Thiamine-phosphate synthase minibinder: design notes

The target is thiamine-phosphate synthase from Bacillaceae; the sequence shown may be one domain of it.

Target sequence: MNTVRDMLKLYFVMGSPNCTRNPRQVLKESIDGGVTLFQLREKGHGALQGEEKRQLAKELQAICKENNVPFIVNDDVDLAIELQADGVHIGQEDEPIDAVKTKIGSMLLGVSTHNIEEALLAIEKGADYIGVGPMYETKTKSDARDVMGPLMIKNMRSEGIEIPIVGIGGISLGKVRDVMNAGSDGVAVVSAISLANSAKDAAEELMNEIRSSD

Starting binder, 94 residues: MTEYKIEESRKAPLSDGLRLAVFLMRVKEEDGKITYTLILYVNNRDKQKLYKYEAEGEQVERLKKFMDEIIEKVKKEGLNSEEAVKIYNEFVAQ

Structure prediction before any mutation:
């Protein structure tokens, strides 16, 4: 694993609320299946807090380190620094990007973006990669942002944006090729792996789609 | 909520193998004030450098003129990234 683009190929995002099984076992299985990057995203209903969150983070980090998979922390910049994580991932409503960049020094910085404007601003402030989403709608909804899916990545590339991109949002088996063909460097998934009967098999199938898109 | 929109863009290859993209981004503040951000983006797969200049709304035509001028000059003279950035920096320093 040598470049940010290589790291982004199969990006697993998970916290304990995303799992019905032990998150540690899910992560181990997913890495055996070919996950190339992991993000701890411990938020939402039932998310662990305080020392319990810290302990889970340490355990998942150890699993990642043992298998040479970089470990990213979502939102919690202080925790990422405390653990000496490989990087931090933040959204548009979190701590300002430049403030986070100052705090984390040489750690990797990923930023969630939804359009070209946000991508340019993230690049300006020092993002190492961007997440672009949502790729697909997960339920019936109308949203002022309209789901552009892979077309947004294609549009970014056509405007000359070449930063490493990972597509995210509603991605499951059978949808990976379109995301990669639009110019993404990889896909980020949650439930496609975390809730699969076999996290290993799910990761393998997703990785096969990624490879077939080269 | 501040609103951002790319209104115009221009692109050109640079002689050192990088690419130049120039964006005009309209910024509408919460109080309704309109400003513009002129963005110069120099990149290839391995290198990403972005420069920005925030300008008052009345400068918009000056910014659009510059966008056309720098792209024309890059294409006609075969400029590299350092030369393009220098031209941009001189413009924004005015």

Every structure here, and every statement about which design binds better, comes from computation and not from laboratory measurement.

1. Design 1 carries the mutation tyrosine 4 to arginine, on the binder's first strand. It is expected to be a much weaker binder than the starting design, which stays the best design so far. Tyr4 rests against the target's Glu117 and Leu121. Arg4 instead touches the target's Ile116 and forms a salt bridge with its Glu159, and the whole binder is modelled in a different pose. The new charge pair probably does not make up for losing the tyrosine's broad, largely nonpolar contact.

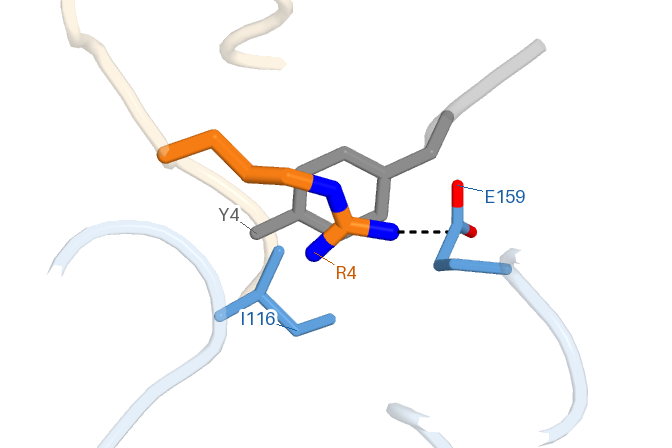
Tyrosine 4 to arginine, with the old binder laid onto the new pose: old side chain gray, new one orange, and the target's Ile116 and Glu159 blue. Dashes in these pictures mark polar contacts in a single prediction; only those that persist from model to model count as bonds in the text.

2. Design 2 makes the mutation arginine 45 to lysine, in a binder loop. Predicted binding is essentially unchanged, and the best design so far is kept. Arg45 lies against the target's Arg5, a neighbor of like charge, and its backbone hydrogen-bonds to that residue. With Lys45 the backbone bond remains but the side-chain contact goes, and small contacts from the binder's Met25 and Gln48 disappear too. Since both side chains are positively charged, the swap may simply change little that matters here.

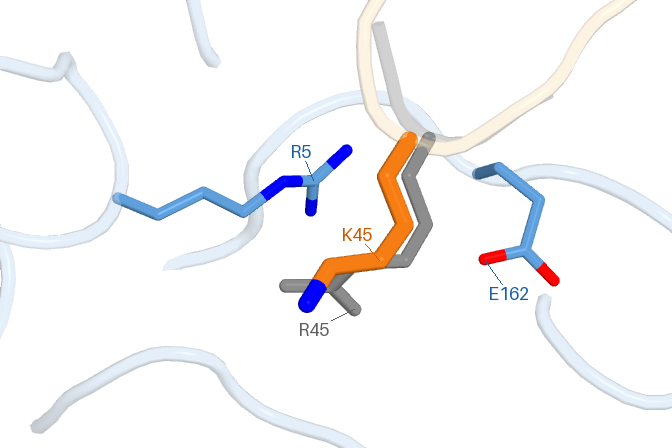
Arginine 45 to lysine, with the target's Arg5 and Glu162.

3. In design 3 the mutation is tyrosine 41 to methionine, on the third strand. The model makes it far less likely to bind than the best design so far, which is retained. Tyr41 sits against the target's Ile123 and Ile161, and its side chain hydrogen-bonds to the backbone of Glu162. For Met41 the prediction settles on no reliable placement, so its contacts cannot be compared. Methionine is flexible and nonpolar and cannot supply that hydrogen bond, which may be part of the problem.

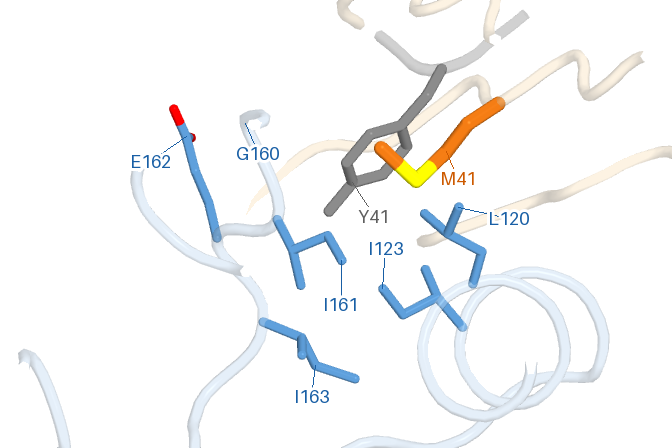
Tyrosine 41 to methionine, with the target's Leu120, Ile123, Gly160, Ile161, Glu162 and Ile163.

4. Design 4 tests lysine 52 to glutamate, on the fourth strand. This mutation is computed to be unfavorable, and the best design so far does not change. Lys52 forms a salt bridge with the target's Glu124, although the target's Lys125 is also close. Glu52 still touches Glu124, but now as one negative charge beside another. The binder's Tyr41 gains a contact with Gly160, while its Ile39 loses one with Leu120. Swapping attraction for repulsion at Glu124 is the likeliest reason for the drop.

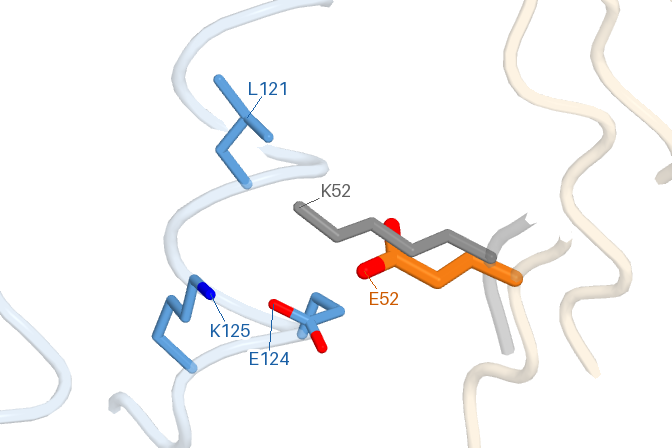
Lysine 52 to glutamate, with the target's Leu121, Glu124 and Lys125.

5. Design 5 returns to the third strand with tyrosine 41 to leucine. It is predicted to bind much more weakly than the best design so far, which again stands. The starting tyrosine offers a ring to the target's Ile123 and Ile161 and a side-chain hydrogen bond to the backbone of Glu162. Once more the model finds no dependable pose, so what Leu41 would touch is unknown. Like methionine, leucine is nonpolar and has neither the ring nor the hydroxyl; the two designs together cannot say which of these matters more.

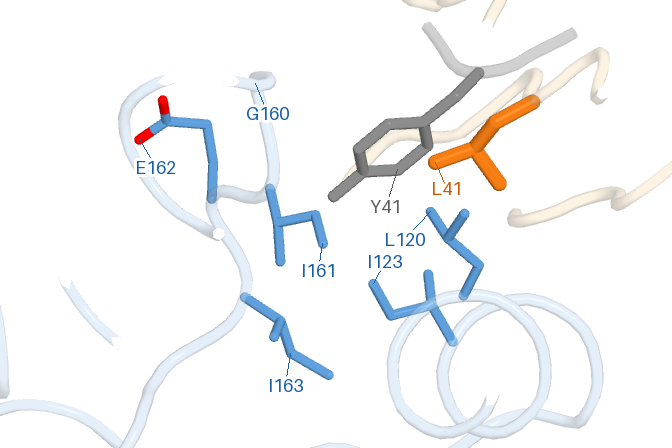
Tyrosine 41 to leucine, with the target's Leu120, Ile123, Gly160, Ile161, Glu162 and Ile163.

6. Design 6 has the mutation serine 9 to lysine, on the first strand. Its predicted binding is about the same, so it is not carried forward. Ser9 hydrogen-bonds to the target's Glu159. Lys9 replaces that bond with a salt bridge to the same glutamate and lies against it. The binder's Ile6 also gains a contact with Ile116, but neighboring Lys11 lets go of Glu159. One lysine may largely be taking over from the other, which would leave little net gain.

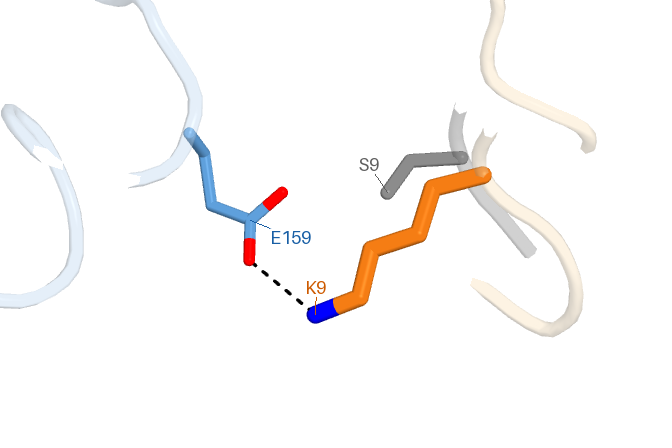
Serine 9 to lysine, with the target's Glu159.

7. Phenylalanine 23 to lysine, on the second strand, is the mutation in design 7. By the model it is far less likely to bind, and the best design so far is unchanged. Phe23 covers the target's Leu120 and Glu159. Lys23 still reaches Leu120, and it adds both a salt bridge with Glu159 and a hydrogen bond to that residue's backbone. Around it, however, Lys11, Ile39 and Leu50 each lose a contact. Placing a charged chain where a nonpolar ring had met Leu120 is probably costly, even with a glutamate nearby.

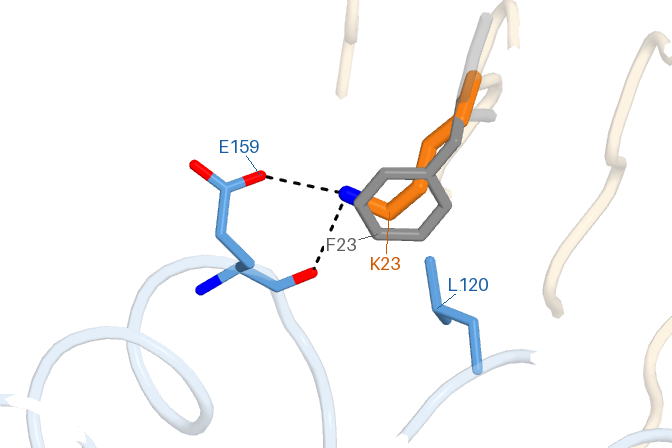
Phenylalanine 23 to lysine, with the target's Leu120 and Glu159.

8. Design 8 changes lysine 11 to isoleucine, on the first strand. The mutation is computed to be strongly unfavorable, so the best design so far remains in place. Lys11 lies along the target's Glu159, where its positive charge suits the acidic neighbor. With Ile11 the model gives no trustworthy pose and therefore no new contacts to read. Isoleucine is shorter and uncharged, so it likely serves poorly beside a glutamate, though a loss this large is more than that one contact explains.

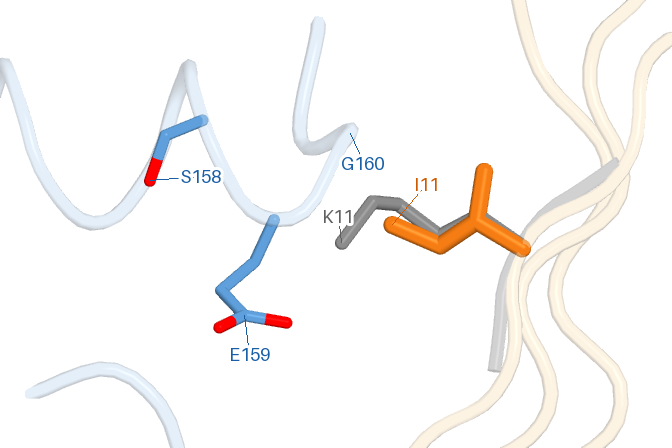
Lysine 11 to isoleucine, with the variant laid onto the earlier design's pose and the target's Ser158, Glu159 and Gly160.

9. Design 9 tries another side chain on the second strand, phenylalanine 23 to histidine. It is expected to be a much weaker binder, and it too is set aside. His23 keeps the contact with the target's Leu120 but gives up the one with Glu159. Nearby, Ser9 loses its hydrogen bond to Glu159 and Ile39 its contact with Leu120, while Tyr41 gains one with Leu120. Histidine has a ring, but a smaller and more polar one than phenylalanine's, which probably makes it a poorer partner for leucine.

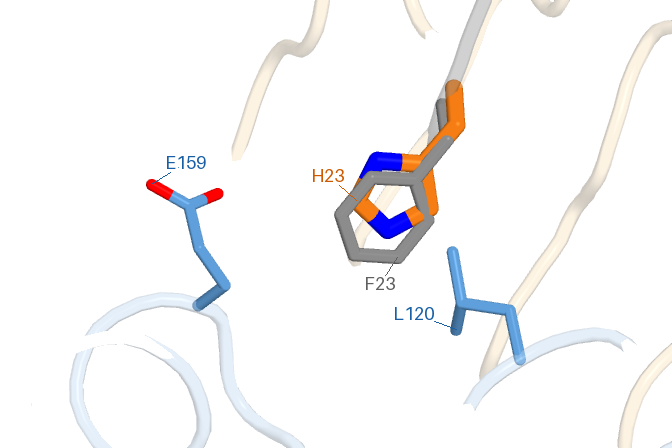
Phenylalanine 23 to histidine, with the target's Leu120 and Glu159.

10. Design 10 introduces alanine 21 to asparagine, on the second strand. Predicted binding is improved, and this becomes the best design so far, so Asn21 is carried into the designs that follow. The contacts do not account for the gain. Ala21 only grazes the target's Glu159, and Asn21 does little more, grazing Glu159 and Gly160. The binder's Lys11 even loses its packing against Glu159; in this new design its side chain hydrogen-bonds to the backbone of Ser158 instead.

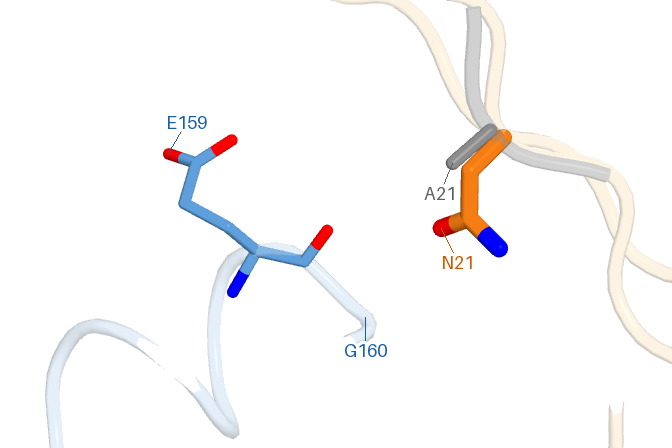
Alanine 21 to asparagine, with the target's Glu159 and Gly160.

11. Design 11 adds lysine 11 to leucine to the Asn21 design. It is predicted to bind more weakly, and the best design so far holds. The hydrogen bond from Lys11 to the backbone of the target's Ser158 is lost, and Leu11 finds no lasting contact of its own. The binder's Asn43 also gives up a contact with Glu162. As with isoleucine at this position, a nonpolar side chain cannot replace what the lysine's polar, charged end offers, which probably explains at least some of the decline.

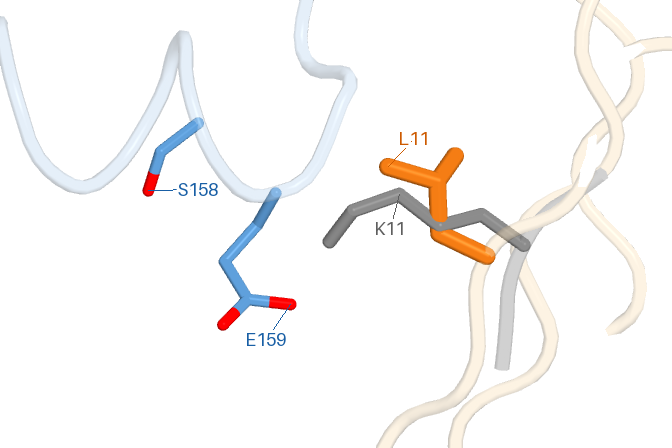
Lysine 11 to leucine, with the target's Ser158 and Glu159.

12. The mutation in design 12 is threonine 37 to phenylalanine, on the third strand. It is computed to be favorable, and the design, now holding both Asn21 and Phe37, becomes the best design so far. Thr37 has no lasting contact with the target, whereas Phe37 lies against Leu121. Two binder neighbors also gain contacts, Ile6 with Ile116 and Met25 with Leu120. A large nonpolar ring beside a leucine is a natural match, and this likely contributes to the improvement.

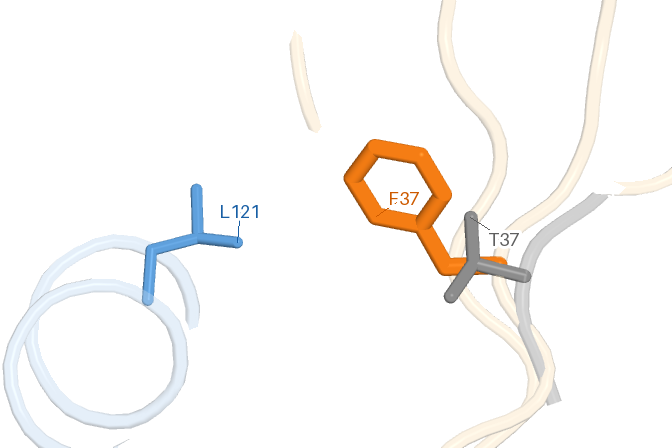
Threonine 37 to phenylalanine, with the target's Leu121.

13. Design 13 carries isoleucine 6 to leucine, on the first strand. Predicted binding does not change appreciably, and the best design so far is kept. Ile6 touches the target's Ile116, Glu117 and Leu120, and its backbone hydrogen-bonds to Glu117. Leu6 retains the backbone bond and the contact with Glu117 but loses the other two. The two side chains are equally nonpolar and alike in size, which may be why the model hardly separates them.

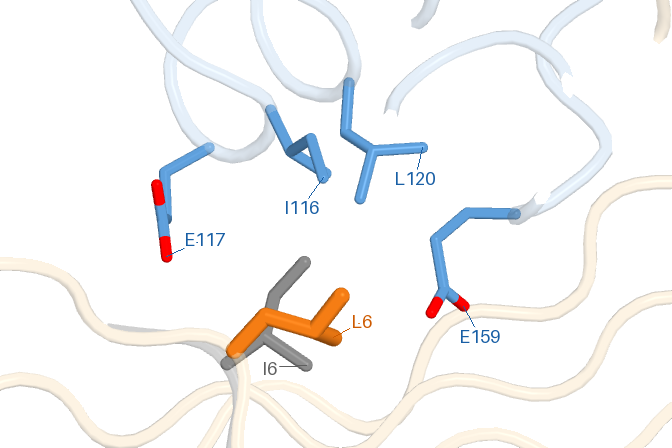
Isoleucine 6 to leucine, with the target's Ile116, Glu117, Leu120 and Glu159.

14. Design 14 makes the mutation lysine 11 to arginine. The model rates it level with the best design so far, which is not replaced. Where Lys11 hydrogen-bonds to the backbone of the target's Ser158, Arg11 bonds to the backbone of Glu159, lies against that residue and forms a salt bridge with it. The contacts look richer, yet no gain is predicted. Both side chains are long and positively charged, so they may be close to interchangeable here.

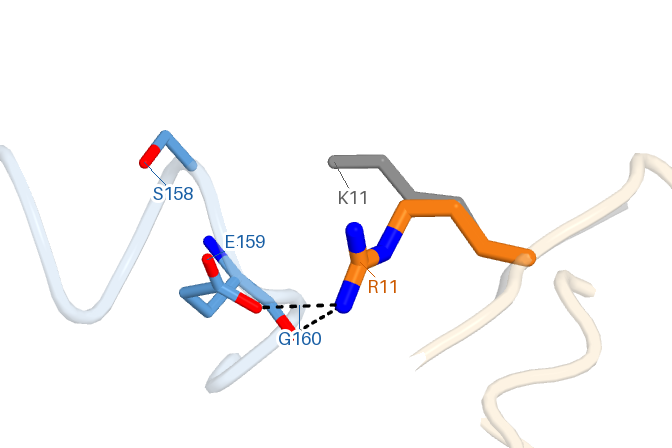
Lysine 11 to arginine, with the target's Ser158, Glu159 and Gly160.

15. Design 15 has phenylalanine 23 to tyrosine, on the second strand. Its predicted binding is about equal to that of the best design so far, which stays as it is. Tyr23 keeps the contact with the target's Leu120 and adds a side-chain hydrogen bond to the backbone of Glu159. That extra bond brings no computed benefit. Tyrosine preserves the large ring, which is probably why it is tolerated where lysine and histidine are not.

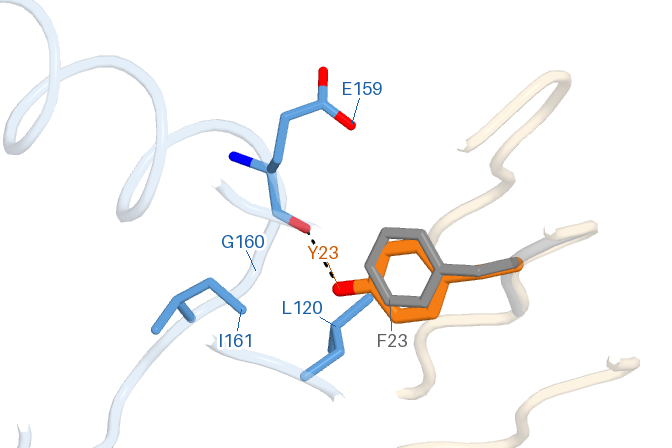
Phenylalanine 23 to tyrosine, with the target's Leu120, Glu159, Gly160 and Ile161.

The best design overall is design 12, the starting binder with alanine 21 to asparagine and threonine 37 to phenylalanine. It is predicted to bind far more tightly than the starting design.

Final binder: MTEYKIEESRKAPLSDGLRLNVFLMRVKEEDGKITYFLILYVNNRDKQKLYKYEAEGEQVERLKKFMDEIIEKVKKEGLNSEEAVKIYNEFVAQ

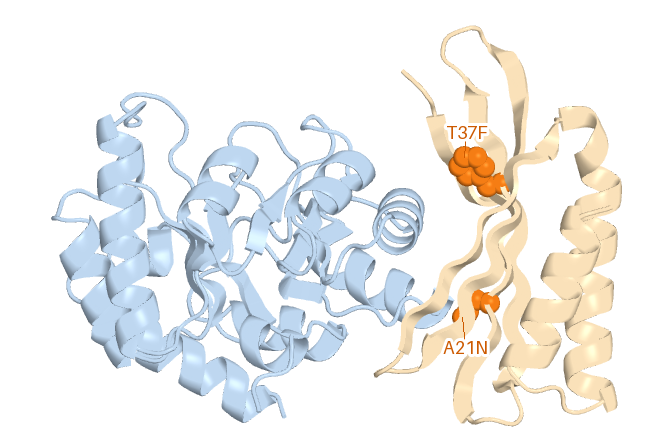
The whole final complex, with the target pale blue, the binder pale orange, and the side chains that differ from the start, Asn21 and Phe37, as orange spheres.

What this target wants from a binder

The predictions favor a nonpolar center with polar and positively charged residues around it. Around the target's Leu120 and Leu121, position 23 needs a large, mostly nonpolar ring: phenylalanine and tyrosine score alike, while lysine and histidine fall far behind. Phenylalanine at 37 helps, and position 6 accepts either isoleucine or leucine. Tyrosine suits position 4, though arginine is the only alternative tried. Tyrosine 41 should stay, since methionine and leucine both do badly, although its ring and its hydroxyl have not been tested separately.

The target's glutamates favor positive charge in the right places. Position 11 wants lysine or arginine, not isoleucine or leucine, and position 52 favors lysine over glutamate beside Glu124. Extra charge is no sure gain: lysine at 9 changes nothing, and at 4 and 23 a new salt bridge with Glu159 accompanies a large predicted loss. Position 45 takes arginine or lysine equally. Asparagine at 21 is favored for reasons the contacts leave open. Met25, Leu50, Arg19, Asn43 and Gln48 also touch the target in the final model, but none was varied, so their importance remains untested.